# Fitting a minibinder to a sigma-70 family protein

A tyrosine, with its broad ring and polar tip, sits amid the leucines, alanines and arginines of a helical site on our target, a bacterial RNA polymerase sigma-70 region 2 domain-containing protein.

The target sequence: MSPDSDHSAPHNDRERRIRELARLWTAAQPTVSAYIASLVYDFRDRDDVLQDVAVAVVDHFEAYDPTRPFLAWALGVARNQVKMYCRTRGRDRHVFDSAAMEAVAEAMAESPQTSVQIARYLADCYAHLDDRARKLCELRYAHGLKPAAIAAAGKQTANTVAKSLQRIREQLRDCIERKTVAGEG

The starting minibinder, 68 residues long: MSPEERFERLSGEVVERYAPDEPPEVKEAIRRRLEDNRDELIEILERFRDNEEKAKIGFELYYLIFIN

Predicted structure:
Amino acid sequence: MSPDSDHSAPHNDRERRIRELARLWTAAQPTVSAYIASLVYDFRDRDDVLQDVAVAVVDHFEAYDPTRPFLAWALGVARNQVKMYCRTRGRDRHVFDSAAMEAVAEAMAESPQTSVQIARYLADCYAHLDDRARKLCELRYAHGLKPAAIAAAGKQTANTVAKSLQRIREQLRDCIERKTVAGEG
Amino acid sequence: MSPEERFERLSGEVVERYAPDEPPEVKEAIRRRLEDNRDELIEILERFRDNEEKAKIGFELYYLIFIN
């Protein structure tokens, strides 16, 4: 990477594309991992296949059509890597044909990033909490204070603090569920 | 620190915080459930990569709401 911002067309374009790939892959990786997990039973092999997909994504990113969803393309890359894994290992248990692998990839692309969307919804819902609720979460979850310690500082009972934290978690869960039903994202 | 290393560290903190006195098989079950949600938890860590407090909050809230 250049030590300074570089506006030379070919070099700057390549660096910009590398950063874009990193962002796209980070967003897609959870869904790709879930796809691999649905087809590769050996827990230790899943990480190896995911690494192979990551390499293939990097190697073929120039062929990615940016007018189409990156997740759909990345799942196609993952399908090819799972096919190679199945051939290489010579496995005869739970061997899936190409049509089944394609159908799973298409279903996951059509219902994109449910797991990633839930994490994004949580971040959005958290940002909309009022200031008092966010402060309680900071004290409890970032700073590790137990409800009794929080209560001592705020002239509340430990039970009142614990109930408030429980209500906040339920509020977040309800917010996330509403976004999921609405299909936001 | 890599997202994998942050995940491993925060997963260990969750086990020690919410199951400190449990037998090893219970701790392992919790770690397996965290691992089953690795992708979502890493996404939370990446969304808050510039704010360690928010990353911890998001990680623990996700665990308590969806995993625990």

That tyrosine is the target's Y141. Binder helix 3 lies against it, while helix 2 meets the target between S115 and A123. Every structure and every verdict on binding here is computed, not measured. Each round mutates the parent sequence, meaning the best design so far.

## 1. What does Y18->L do in helix 1?

The binder's Y18 only grazes the target's R140 and Y141. With leucine there, predicted binding is weaker, and the mutation is dropped. The variant cannot be placed reliably on the target, and such light original contacts do little to explain the loss.

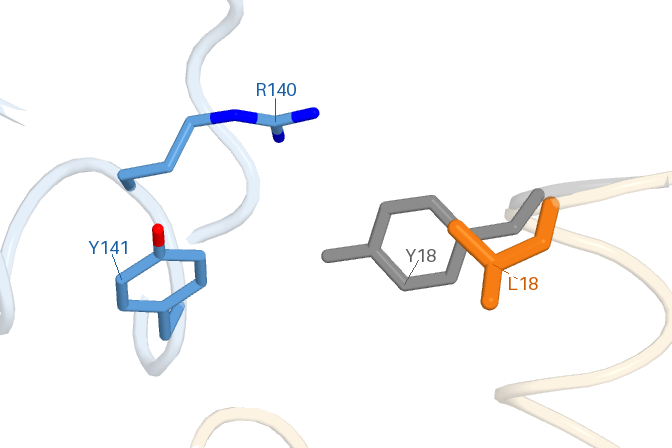
Y18->L is laid onto the parent's pose, with the old side chain gray, the new one orange and target residues R140 and Y141 blue. Dashes in these pictures mark polar contacts in a single prediction; some don't hold up in repeat predictions, and the text doesn't count them.

## 2. How does helix 2 take I44->M and E46->S?

The binder's I44 rests on target A119, while E46 has no steady partner. The variant is predicted to bind far more weakly and is set aside. No dependable pose emerges. Methionine may fit poorly against the small alanine, or serine may destabilize the helix.

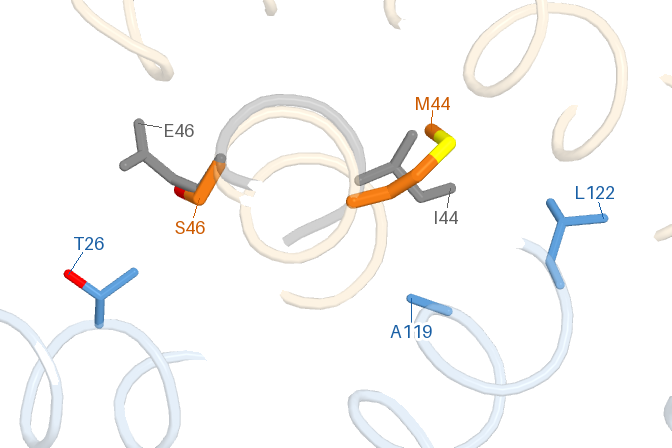
I44->M and E46->S are overlaid on the parent's pose near target T26, A119 and L122.

## 3. What comes of R47->K with E60->G?

R47 in binder helix 2 lies against the target's similarly charged R120, and E60 in helix 3 touches target Y141. Predicted binding is much weaker, so the parent sequence stands. The variant's placement is uncertain. Glycine's tendency to loosen helices is a plausible cause, though the lysine cannot be ruled out.

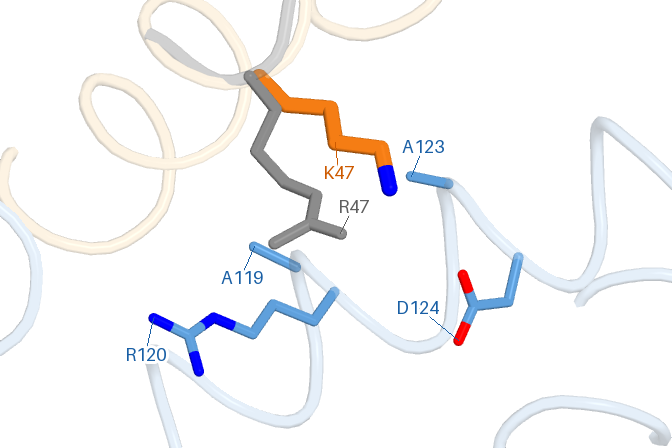
R47->K appears on the parent's pose with target A119, R120, A123 and D124.

## 4. Where do N37->H and E40->L lead?

Both sit in binder helix 2, where N37 has no consistent contact and E40 meets target S115. This design is predicted to bind more tightly and becomes the parent sequence.

L40 reaches target I118 as well as S115, and H37 brushes target E110. The pose shifts: binder Y18, E22 and V26 pick up target P69, R68 and A72, respectively, while Y62 leaves target L122. Leucine probably suits the nonpolar I118 better than glutamate does, but neither mutation is tested alone.

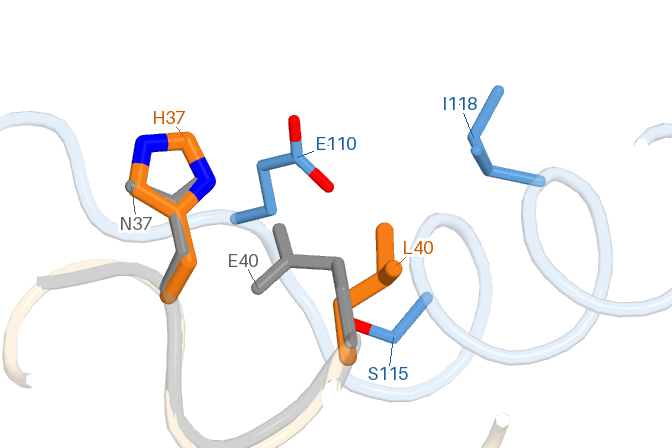
E40->L and N37->H are shown near target E110, S115 and I118, with the old binder laid onto the new pose.

## 5. What about E25->L and I57->L?

E25 in binder helix 2 sits near another acid, target D97. I57 in helix 3 nestles among target Y126, C137, E138, Y141 and A142. The pair makes predicted binding far weaker and is discarded. There is no trustworthy pose to inspect, but so enclosed a position as 57 may need isoleucine's particular branching.

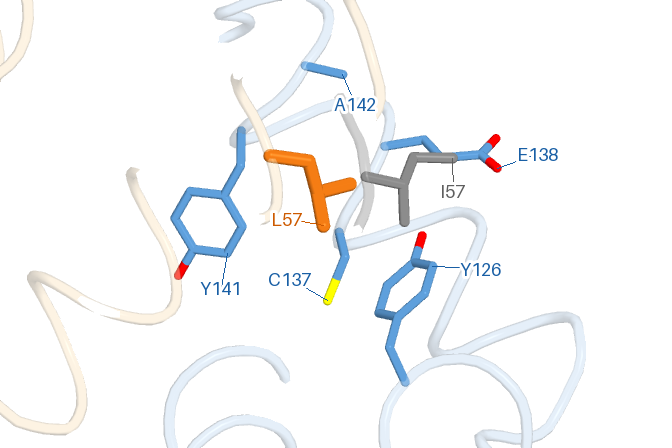
I57->L is shown among target Y126, C137, E138, Y141 and A142.

## 6. How does helix 3 respond to L61->I and F66->L?

The binder's L61 contacts target Y126, Y141, R169 and L172, and its F66 leans on target R173 and I176. The result is predicted to bind much more weakly, and neither mutation stays. Its pose is unresolved. Both replacements are still hydrophobic, which suggests that shape or size matters at one or both positions.

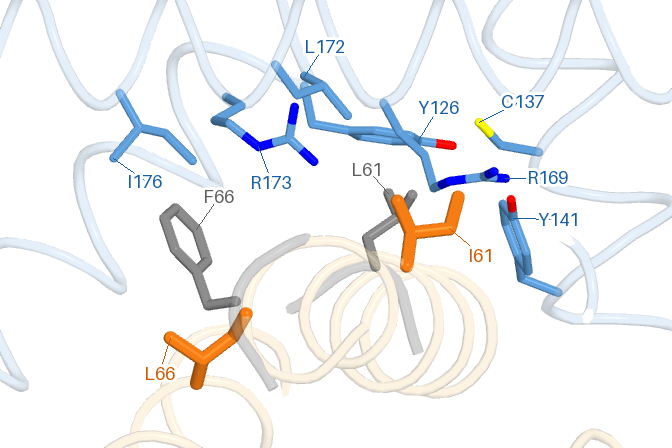
L61->I and F66->L are laid onto the parent's pose beside target residues including Y126, Y141, L172 and I176.

## 7. Does R17->N make a difference?

R17 in binder helix 1 holds its positive charge near the target's R140. Predicted binding is stronger with asparagine, which is carried forward.

N17 lightly touches target K146, and the pose moves again, shedding the contacts with target P69, R68 and A72. Relief of repulsion between the two arginines is the likely benefit.

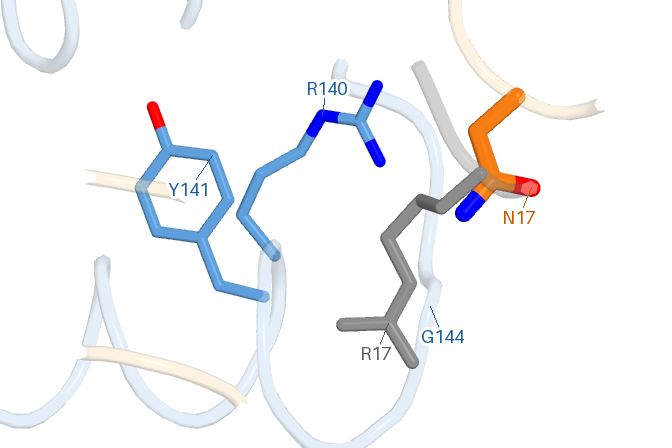
R17->N is shown with target R140, Y141 and G144.

## 8. What follows from E60->S and F66->Y?

In binder helix 3, E60 lies against target Y141 and F66 against target I176. The double mutant is predicted to bind more tightly, so both mutations join the parent sequence.

S60 keeps the Y141 contact, while Y66 only skims target R173 and I176. In the shifted pose, binder Y18 settles onto target R140 and Y141. A smaller residue at 60 may make room for this, although the credit cannot be divided. Glutamate is evidently not essential there.

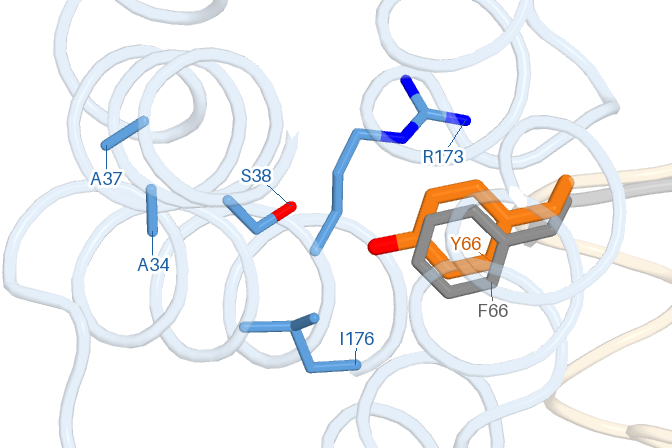
F66->Y is shown with target A34, A37, S38, R173 and I176.

## 9. How do L40->F and I65->N fare?

The binder's L40 touches target S115 and I118, and I65 in helix 3 sits against target R169, L172 and R173. Predicted binding becomes far weaker, leaving the parent sequence unchanged.

F40 keeps its partners and adds target P30. N65 hydrogen-bonds to R173 but gives up the isoleucine's packing. That lost nonpolar contact seems the likelier cause, though the bulkier ring could contribute.

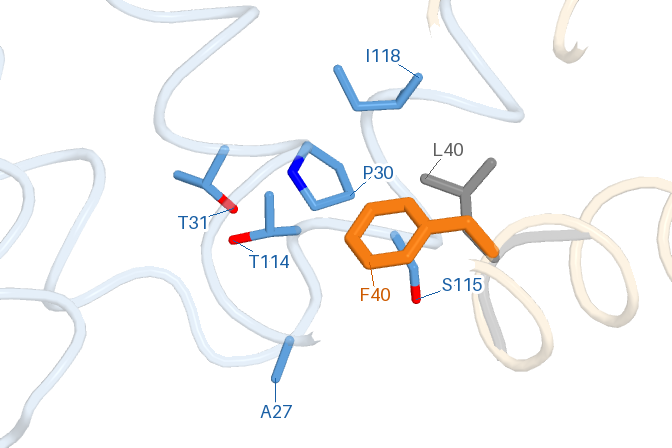
L40->F is drawn near target residues including P30, S115 and I118, with the old binder laid onto the new pose.

## 10. What happens with Y18->I and E53->S?

The binder's Y18 now rests on target R140 and Y141. E53 in helix 3 touches target A142 and hydrogen-bonds to H143, close to the negatively charged E138. This variant is predicted to bind more weakly and is not kept.

I18 retains just a glancing contact with R140, and S53 one with A142. As the pose shifts, binder N17 and P20 find new contacts, apparently too little to replace the ring's packing and the bond to H143.

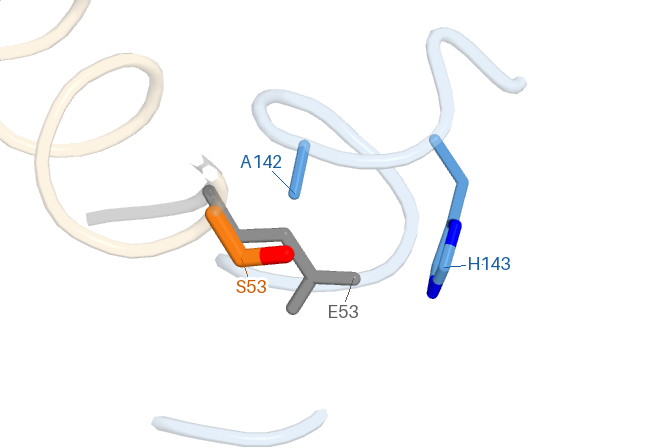
E53->S is shown beside target A142 and H143.

## 11. What is the effect of L40->E plus L64->I?

The binder's L40 covers target S115 and I118, while L64 in helix 3 spans target Y141 and R169. Much weaker predicted binding rules out the pair.

In an altered pose, E40 loses I118 and I64 loses Y141. Either loss could matter, and the first agrees with round 4 in suggesting that position 40 benefits from nonpolar contact.

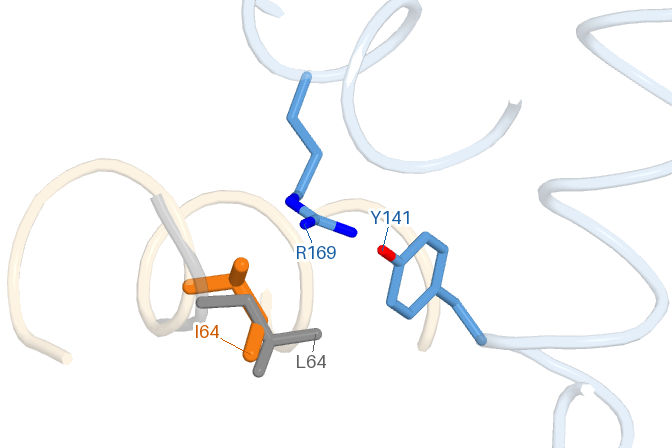
L64->I is shown with target Y141 and R169, the old binder overlaid on the new pose.

## 12. What do E53->D and L61->Q change?

The binder's E53 bonds to target H143, and L61 sits among target Y126, Y141 and L172. The mutant is predicted to bind far more weakly, so the parent sequence remains.

D53 still touches target A142 but misses H143, perhaps because it is shorter. Q61 loses Y126. The pose also moves, bringing binder K54 to Y126 and taking I65 off target R169. Placing a polar amide in this hydrophobic patch is probably costly.

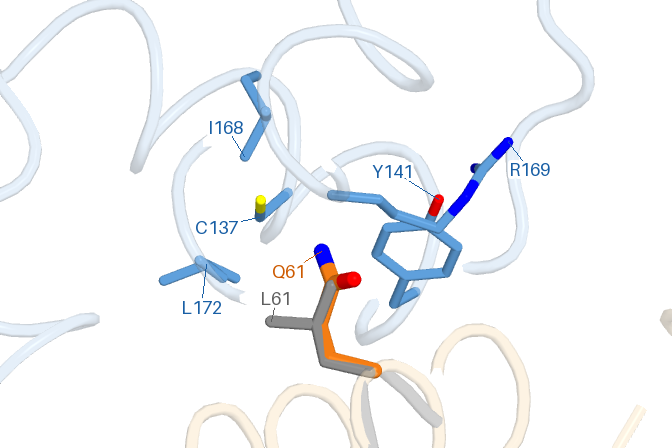
L61->Q is drawn among target C137, Y141, I168, R169 and L172, with the old binder laid onto the new pose.

## 13. How do E53->N and I65->E play out?

Binder E53 is the partner of target H143, and I65 lies against target L172, R169 and R173. Predicted binding is far weaker, and both mutations are dropped.

E65 forms salt bridges with both arginines but leaves L172. N53 lacks the H143 bond, and the shifted pose separates binder L61 from target Y126. Charge pairing, which carries a cost in shedding water, apparently cannot repay these losses.

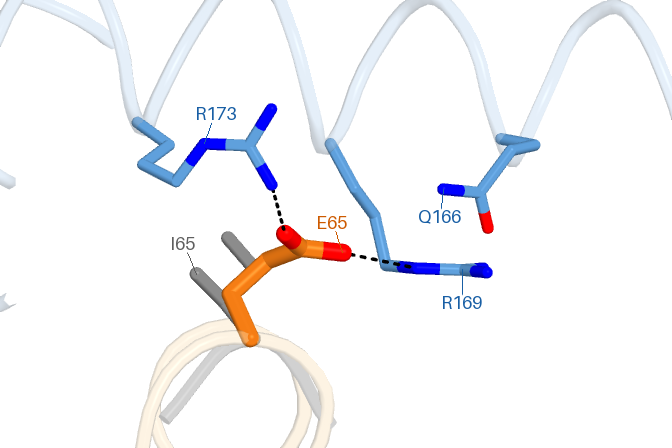
I65->E is shown with target Q166, R169 and R173.

## 14. What does K56->L bring?

K56 in binder helix 3 touches target A142. The leucine version is predicted to bind more weakly, so lysine stays. L56 keeps A142 and adds target Y141, so the contacts do not explain the result.

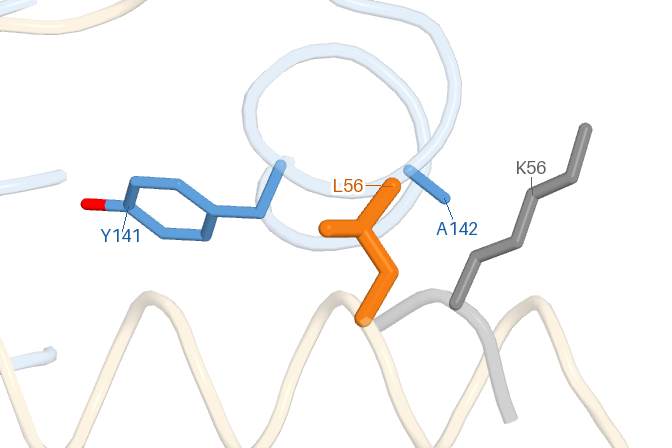
K56->L is shown next to target Y141 and A142.

## 15. How does Y18->L behave in this parent sequence?

Unlike in round 1, the binder's Y18 now lies firmly against target R140 and Y141. Predicted binding is again weaker with leucine, and tyrosine is retained.

L18 holds Y141 but loses R140. The pose adjusts, adding contacts that include a salt bridge from binder D21 to target K146. The broad aromatic ring probably spans R140 and Y141 in a way that neither leucine nor isoleucine can.

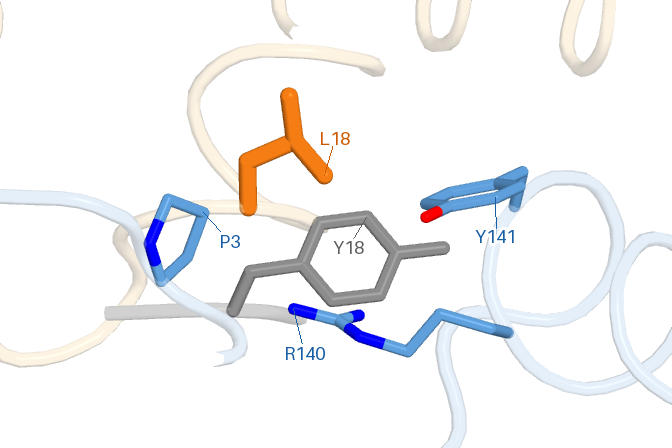
Y18->L is shown with target P3, R140 and Y141.

## What this target wants from a binder

The best design comes from round 8 and carries R17->N, N37->H, E40->L, E60->S and F66->Y. It is predicted to bind far more tightly than the starting design, with a confidently modelled interface.

Its sequence: MSPEERFERLSGEVVENYAPDEPPEVKEAIRRRLEDHRDLLIEILERFRDNEEKAKIGFSLYYLIYIN

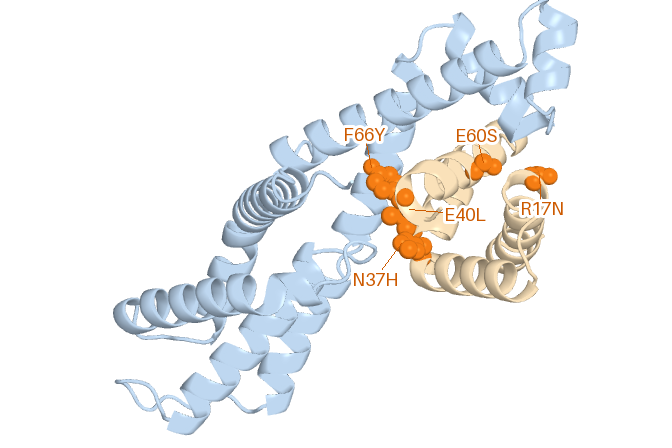
The final complex shows the target in pale blue and the binder in pale orange, with side chains that differ from the start as orange spheres.

The predictions favor a hydrophobic face on binder helix 3, with I57, L61, L64 and I65 covering the target's patch of Y126, Y141, R169 and L172. On helix 2, they favor the aliphatic L40 and I44 against target I118, A119 and L122. Around the edge, they prefer tyrosine at binder position 18, neutral asparagine at 17 and lysine at 56, each supported by a single mutation. A small serine works at 60, and glutamate is the only residue tried at 53 that bonds to target H143.

The predictions disfavor arginine at 17, near target R140. They also argue against polar residues at 61 or 65, glycine at 60, and swaps between leucine and isoleucine at 57, 61 or 64, though these warnings rest on paired mutations. Overall, they favor preserving close nonpolar packing over trading it for new hydrogen bonds or salt bridges.